Target, a DsrE/DsrF-like family protein from Pseudomonadota: MRSFLRNAVVLPVLVSAAMTVSNAWSAEPTLGPVVPNFGPVMAPPAGSFNLDPNVHYKVSMDMYTTPDFPGDQNRHLTSAARFLNMHARNGIPAENIEFALIVHGKAAKDLLTDEAYEERYNEPNPNTALLEELHAANVPIYLCSQTAAFRGMAPEEFSPTVTMSLSAMTAHVRLQQEGYTLVPF

Starting binder, a 91-residue minibinder: SPYTKGYRISEKHVKKWKANAHLWEDDPEGARLFSILEELYQLQKAIVKAAEKNGGIFTEDQEEEMKLLFREFFSTVIKLENVVYNDKYYS

The two are predicted to dock like this:
């Protein structure tokens, strides 16, 4: 184990030596509690922006990209899970959070059933369990019907956790009118 | 082996994209991506043929190569889909 102290005489040099430390400086991410098996989060450092537990969060997230490999999970789904888990672990009751996903573009395939995914990519959808846990956590998942149609994906090919929207733009406008804040990640 | 069964590219995918050449053949990137699909499938066929000399049992190196070919093939399928179904008007 190495310990560092900042030392400066003439010109202060703040050196936090980010050494590989396998104990006190490494924290393990935790999963849950709102999305039990997903959404890994780290404890915040002391002095972080503290949250008022009485604040309500109405959040929308735009999901339009997909991983390069069809066996990989979509990071936007994981980010939704992380948002729910990190706020619950930091004093915000889960009932004070409303989180919606608006899905379009390349990301539409990540909402397919295992059967429809397997037919296209020869393996089940890697996102299925995460979609089910997000649905159980009351995260609505809206899919742009225009994306689905133009990509040749029939409505019955999508997970039952998914709600078809006229378009992604329609879902965004309606959620904004209902007071949702768009997170730009 | 169940492992090798899970990483075998079906010829149906090459046939599907070939039958739909009108969607990608006039785009140079589409044509390049389809030629990669064909090459990856042929590499798999060569490994399968080589394994026949060992009673259809893959070596550890052959199993790893089959896995890599499978991943690259379907990554290339995703890229080809994105060329064909350009969503810039819907994103």

The target site includes a loop bearing Asp68, Phe69 and Pro70, a stretch from Glu118 to Asn122, basic residues such as Lys106 and Arg151, and nearby Phe150. The binder meets it mainly through helix 3 and the following tail, with helix 1 beside target Asn122. Every structure and binding outcome here is computed, and none is measured. All mutations are in the binder, and each variant is compared with the parent, the best design so far.

## Arg71→Lys + Val77→Leu + Asn82→Asp + Tyr90→Phe

Binder Arg71, Val77 and Tyr90 rest against target Phe69, Tyr121 and Phe150, respectively, while Asn82 contacts target Lys106 and hydrogen-bonds to Arg151. All told, this variant is predicted to bind far more weakly. It has no reliable placement on the target, and although each mutation looks conservative, their effects cannot be separated.

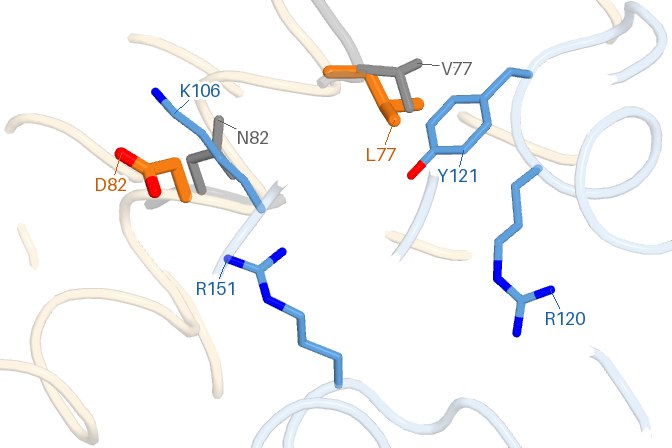
Asn82→Asp and Val77→Leu near target Lys106, Tyr121 and Arg151, with old side chains gray, new ones orange and target residues blue. Each close-up shows one of several predicted models, with close polar atoms joined by dashes; the text goes by what most predictions agree on, which may be fewer bonds.

## Arg71→Phe

Arg71, in helix 3, lies against target Phe69. The variant shows reduced predicted binding. Phe71 keeps that contact and the tail gains hydrogen bonds to target Thr147 and Met169, but binder Ser75 no longer packs against Phe69. An aromatic pair apparently brings no advantage here, perhaps because the rigid ring disturbs neighboring packing.

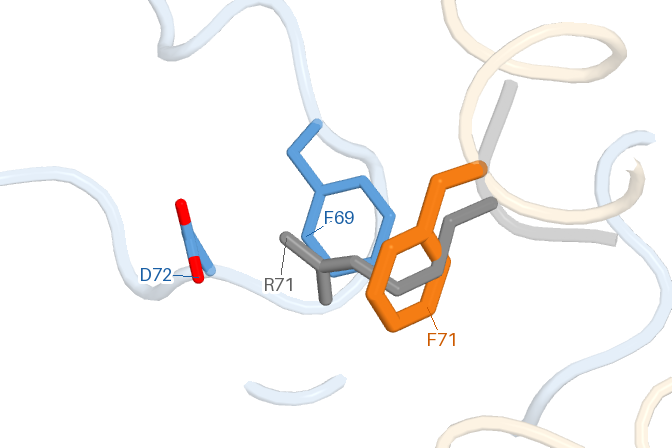
Arg71→Phe with target Phe69 and Asp72.

## Glu81→Lys

Glu81, in helix 3, both hydrogen-bonds to target Tyr121 and packs against it. With this charge reversal, predicted binding gets much worse, and no dependable complex emerges. Lysine cannot accept a hydrogen bond from the tyrosine hydroxyl, and its positive charge probably suits the vicinity of target Arg151 poorly.

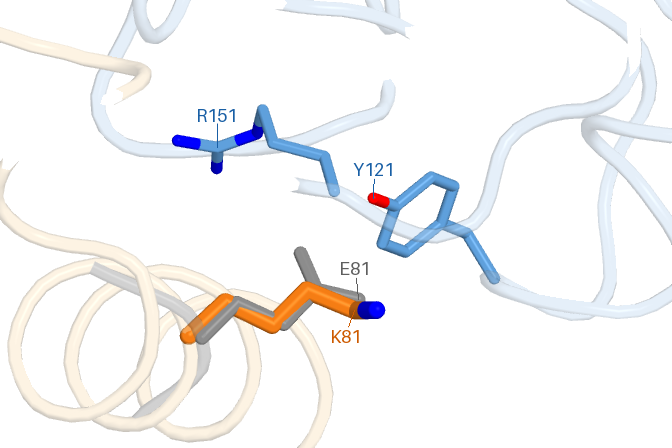
Glu81→Lys, overlaid on the parent's pose, with target Tyr121 and Arg151.

## Arg8→Asn + Lys12→Ile + Ser75→Ile + Glu81→Lys

Binder Arg8 makes a backbone hydrogen bond with target Asn122, and Lys12 grazes target Glu119. Ser75 bonds to the backbone of target Asp68 and touches Phe69, while Glu81 holds target Tyr121. This combination counts as a large loss in predicted binding, with the pose left uncertain. Glu81→Lys is damaging enough alone, so little can be concluded about the other mutations.

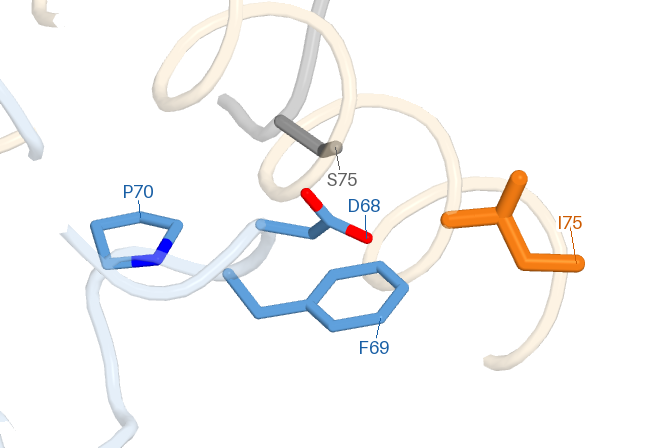
Ser75→Ile, overlaid on the parent's pose, with target Asp68, Phe69 and Pro70.

## His13→Ala

His13, in helix 1, only brushes target Glu119, Arg120 and Asn122. After the mutation, the predicted affinity is lower. Ala13 makes no lasting contact, which suggests that even a loosely placed polar ring helps seat helix 1 against this stretch.

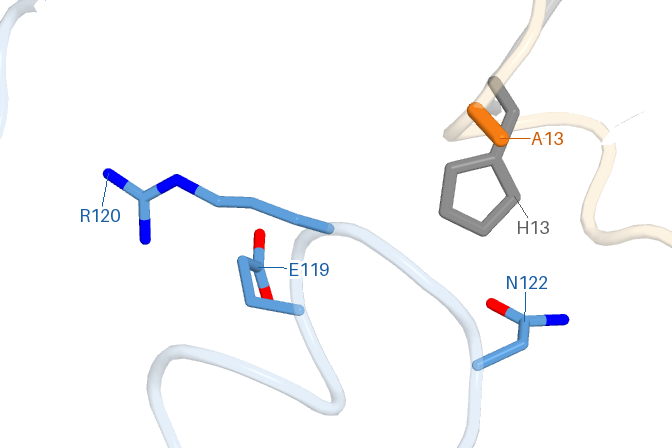
His13→Ala with target Glu119, Arg120 and Asn122.

## Phe70→Ser

Phe70, in helix 3, packs against target Asn122. Overall, the variant is predicted to bind more strongly, and it becomes the parent. Ser70 scarcely reaches Asn122, but binder Gly6 gains a backbone hydrogen bond to that residue, and Ser91 gains one to target Met169. Removing the ring may let the binder settle differently, so the benefit could be indirect.

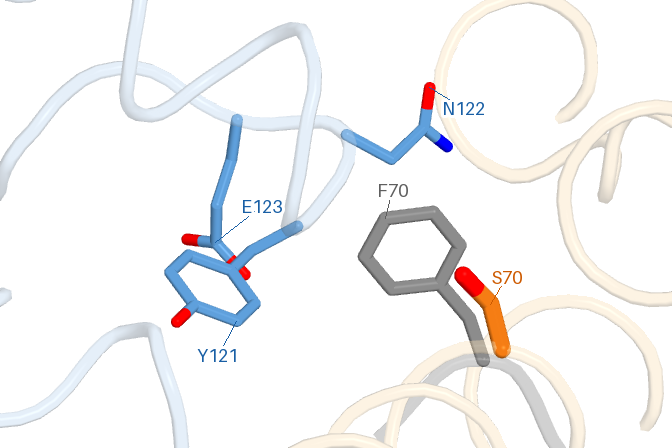
Phe70→Ser with target Tyr121, Asn122 and Glu123.

## Lys12→Arg

In the new parent, Lys12 of helix 1 forms a salt bridge with target Glu119. The variant shows essentially unchanged predicted binding and is not retained. Arg12 preserves the bridge and adds a hydrogen bond to the Glu119 backbone. Either positive side chain seems adequate.

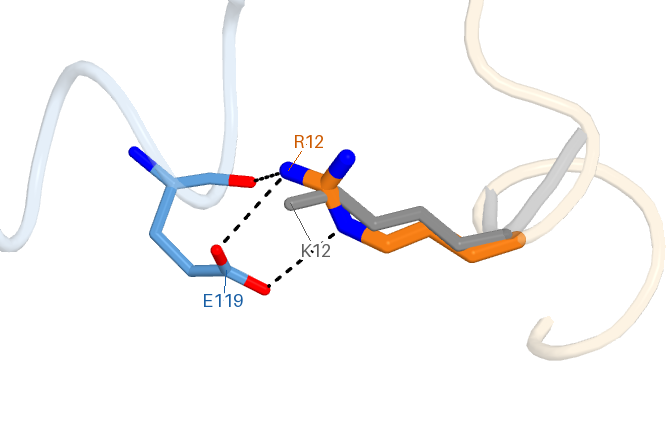
Lys12→Arg with target Glu119.

## Ser91→Ala

The C-terminal Ser91 touches and hydrogen-bonds to target His104, and its backbone pairs with those of target Ala168 and Met169. With alanine here, predicted binding stays about where it was, and the parent stands. Only the backbone bond to Ala168 remains, so the serine hydroxyl appears dispensable.

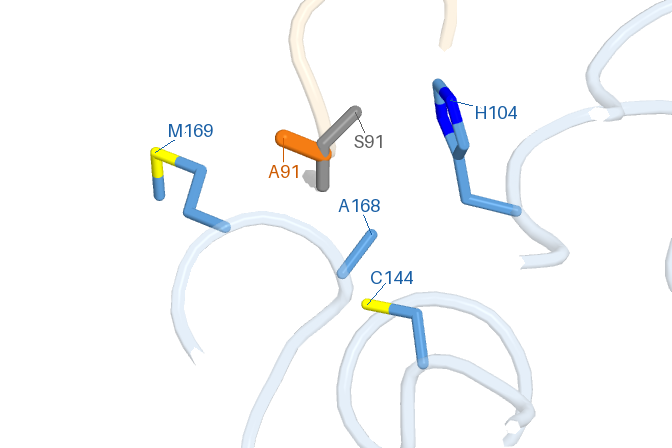
Ser91→Ala with target His104, Cys144, Ala168 and Met169.

## Phe74→Trp + Val77→Phe + Asn82→Val + Ser91→Ala

Binder Phe74 sits against target Pro70, Arg120, Tyr121 and Asn122, and Val77 also touches Tyr121. Asn82 engages target Lys106 and Arg151, and Ser91 meets target His104, Ala168 and Met169. This set amounts to a large loss in predicted binding.

The pose shifts. Trp74 reaches target Phe69 but leaves Arg120, Phe77 stays on Tyr121, and Val82 touches Lys106 without bonding to Arg151. Hydrogen bonds from binder Gly6, Arg8 and Ser75 disappear, although Lys12 and His13 gain others. Added bulk and the missing amide at position 82 are plausible causes, but neither is isolated.

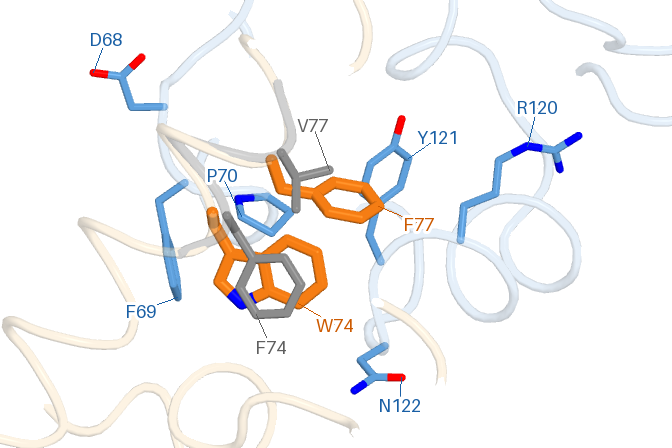
Phe74→Trp and Val77→Phe, with the parent overlaid on the new pose, near target Phe69, Pro70, Arg120 and Tyr121.

## Asn82→Tyr

Asn82, in helix 3, lies against target Lys106 and hydrogen-bonds to Arg151. After the mutation, the predicted affinity is far lower, and the binder finds no convincing pose. Aspartate and valine also appear in much poorer variants, though alongside other mutations. The position may need the particular size and hydrogen bonding of a small neutral amide.

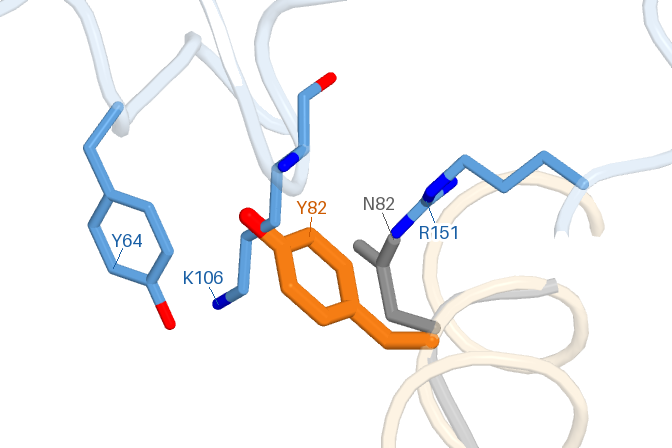
Asn82→Tyr, overlaid on the parent's pose, with target Tyr64, Lys106 and Arg151.

## Tyr7→Leu + Arg8→Glu + Arg71→Phe + Tyr85→Arg

Binder Tyr7 skims target Asn122, to which Arg8 makes a backbone hydrogen bond. Arg71 packs against target Phe69, and Tyr85 against target Arg151. Taken together, the mutations are predicted to weaken binding greatly, leaving no trustworthy pose. Arg71→Phe is already unfavorable alone, and Arg85 could be repelled by Arg151, but each mutation's share is unknown.

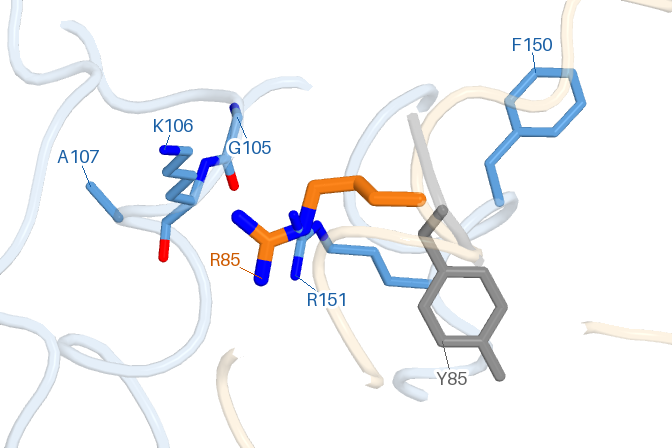
Tyr85→Arg, overlaid on the parent's pose, with target Lys106, Phe150 and Arg151.

## Ile9→Arg

Ile9, in helix 1, has no persistent contact with the target. The variant shows improved predicted binding and becomes the parent.

Arg9 forms salt bridges with target Glu118 and Glu119 and hydrogen-bonds to the Glu118 backbone and to Asn122, packing against all of them. Binder His13 now bonds to the backbone of target Arg120, and Ser70 to Asn122. The backbone bonds from binder Gly6 and Arg8 are lost, as is the contact of Phe74 with target Pro70. A long, positive side chain reaching the acidic pair probably outweighs these losses.

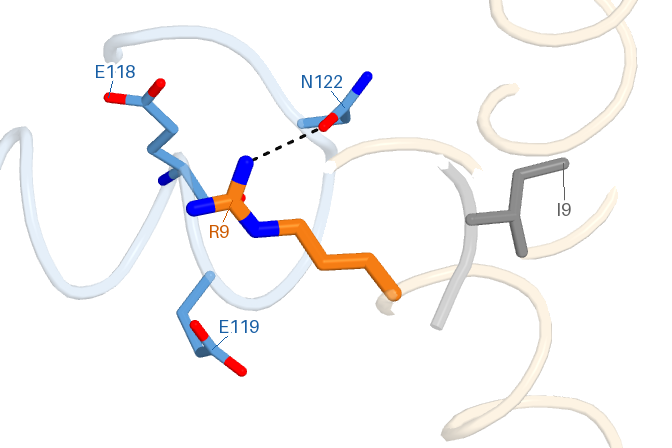
Ile9→Arg, with the previous parent overlaid on the new pose, near target Glu118, Glu119 and Asn122.

## Ala31→Val

Ala31 lies in helix 2, away from the target. With valine here, predicted binding remains about the same, and the parent is kept. Val31 makes no contact either. Binder Ser91 loses its hydrogen bonds to target His104 and Met169, again suggesting that these matter little.

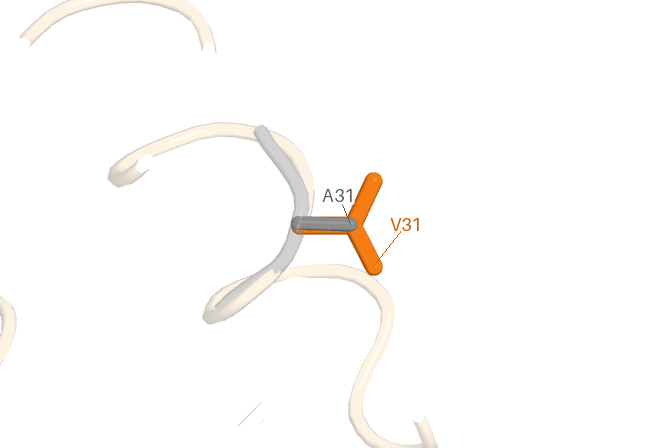
Ala31→Val, with no target residue close enough to draw.

## Asp26→Gly

Asp26 occupies a binder loop and does not engage the target. The mutation is neutral for predicted binding and is not carried forward. Gly26 is likewise out of contact, so the lost charge and added flexibility seem to leave the interface unaffected.

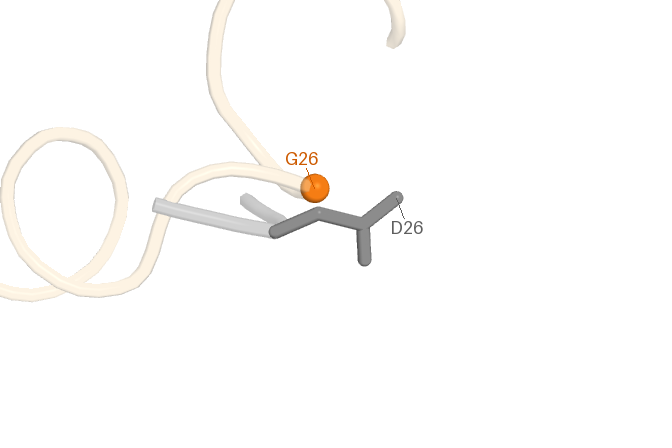
Asp26→Gly, with no target residue close enough to draw.

## Ser70→Phe + Asn86→Asp + Lys88→Glu + Tyr90→Phe

Binder Ser70 hydrogen-bonds to target Asn122. In the tail, Asn86 has no stable partner, Lys88 grazes target Tyr64, and Tyr90 rests on target Phe150. After these mutations, the predicted affinity is higher, and the variant becomes the parent.

Phe70 only brushes Asn122, Asp86 remains out of contact, Glu88 lightly touches target Arg151, and Phe90 stays on Phe150. These contacts do not explain the gain. A more negative tail may suit the basic patch around Arg151, but no mutation can be credited individually. The return of Phe70 shows that serine is not required in this setting.

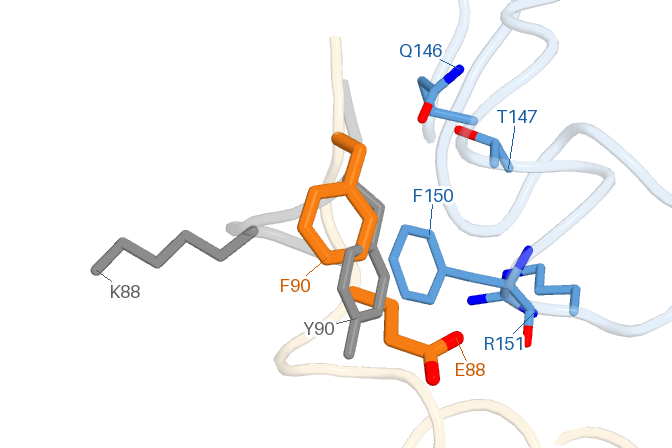
Tyr90→Phe and Lys88→Glu with target Gln146, Thr147, Phe150 and Arg151.

## Arg9→Ser + His13→Asp + Glu72→Ile + Ile78→Glu

Binder Arg9 engages target Glu118, Glu119 and Asn122, and His13 holds target Arg120. Glu72 is marginally in contact with target Phe69, while Ile78 nestles among target Asp68, Pro70, Lys109 and Tyr121. All told, this variant is predicted to bind far more weakly, and its placement is unresolved. It removes the position 9 salt bridges, adds an acid near the target's acidic pair and puts a charge in a closely packed spot. Any of these could contribute.

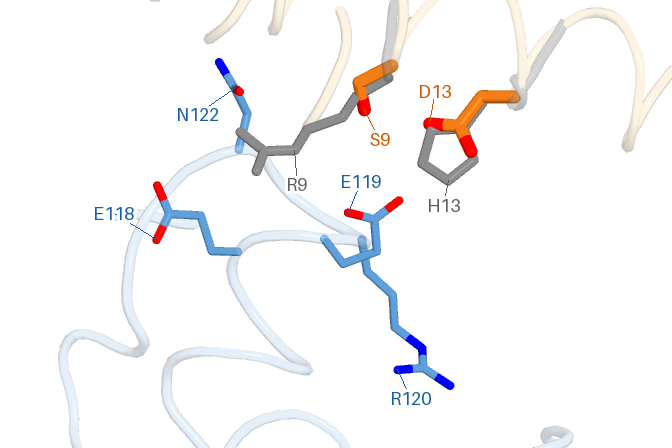
Arg9→Ser and His13→Asp, overlaid on the parent's pose, with target Glu118, Glu119, Arg120 and Asn122.

## Final design and target preferences

The best design carries Ile9→Arg + Asn86→Asp + Lys88→Glu + Tyr90→Phe, with position 70 back at its original phenylalanine. Its interface is modelled with confidence, and it is predicted to bind far better than the starting binder.

Final sequence: SPYTKGYRRSEKHVKKWKANAHLWEDDPEGARLFSILEELYQLQKAIVKAAEKNGGIFTEDQEEEMKLLFREFFSTVIKLENVVYDDEYFS

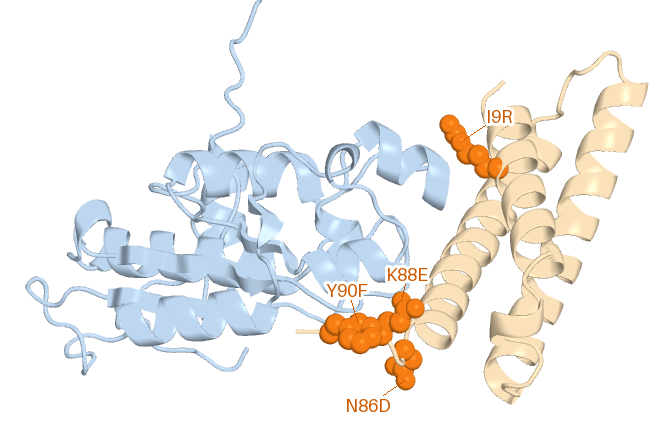
The final complex, with the target pale blue, the binder pale orange and side chains that differ from the start as orange spheres.

Along helix 1, the predictions favor positive side chains facing target Glu118 and Glu119: arginine at binder position 9, and lysine or arginine at 12. They also favor keeping His13 beside target Arg120.

On helix 3, single mutations support Glu81 as the hydrogen-bond partner of target Tyr121, Asn82 against target Lys106 and Arg151, and Arg71 against target Phe69. The best models also retain hydrophobic Phe74 and Ile78 around target Tyr121, small polar Ser75 at the target Asp68 backbone, and Tyr85 against target Phe150 and Arg151, although none is tested alone.

In the tail, an aromatic residue at position 90 covers target Phe150, and acidic residues at 86 and 88 are compatible with better predicted binding. Positions 26, 31 and 91 tolerate the mutations tried, and the preference at 70 appears to depend on context.

The predictions disfavor lysine at 81, tyrosine at 82, phenylalanine at 71 and alanine at 13. With less certainty, they also argue against extra bulk at 74 and 77, a negative charge at 78 and a positive charge at 85.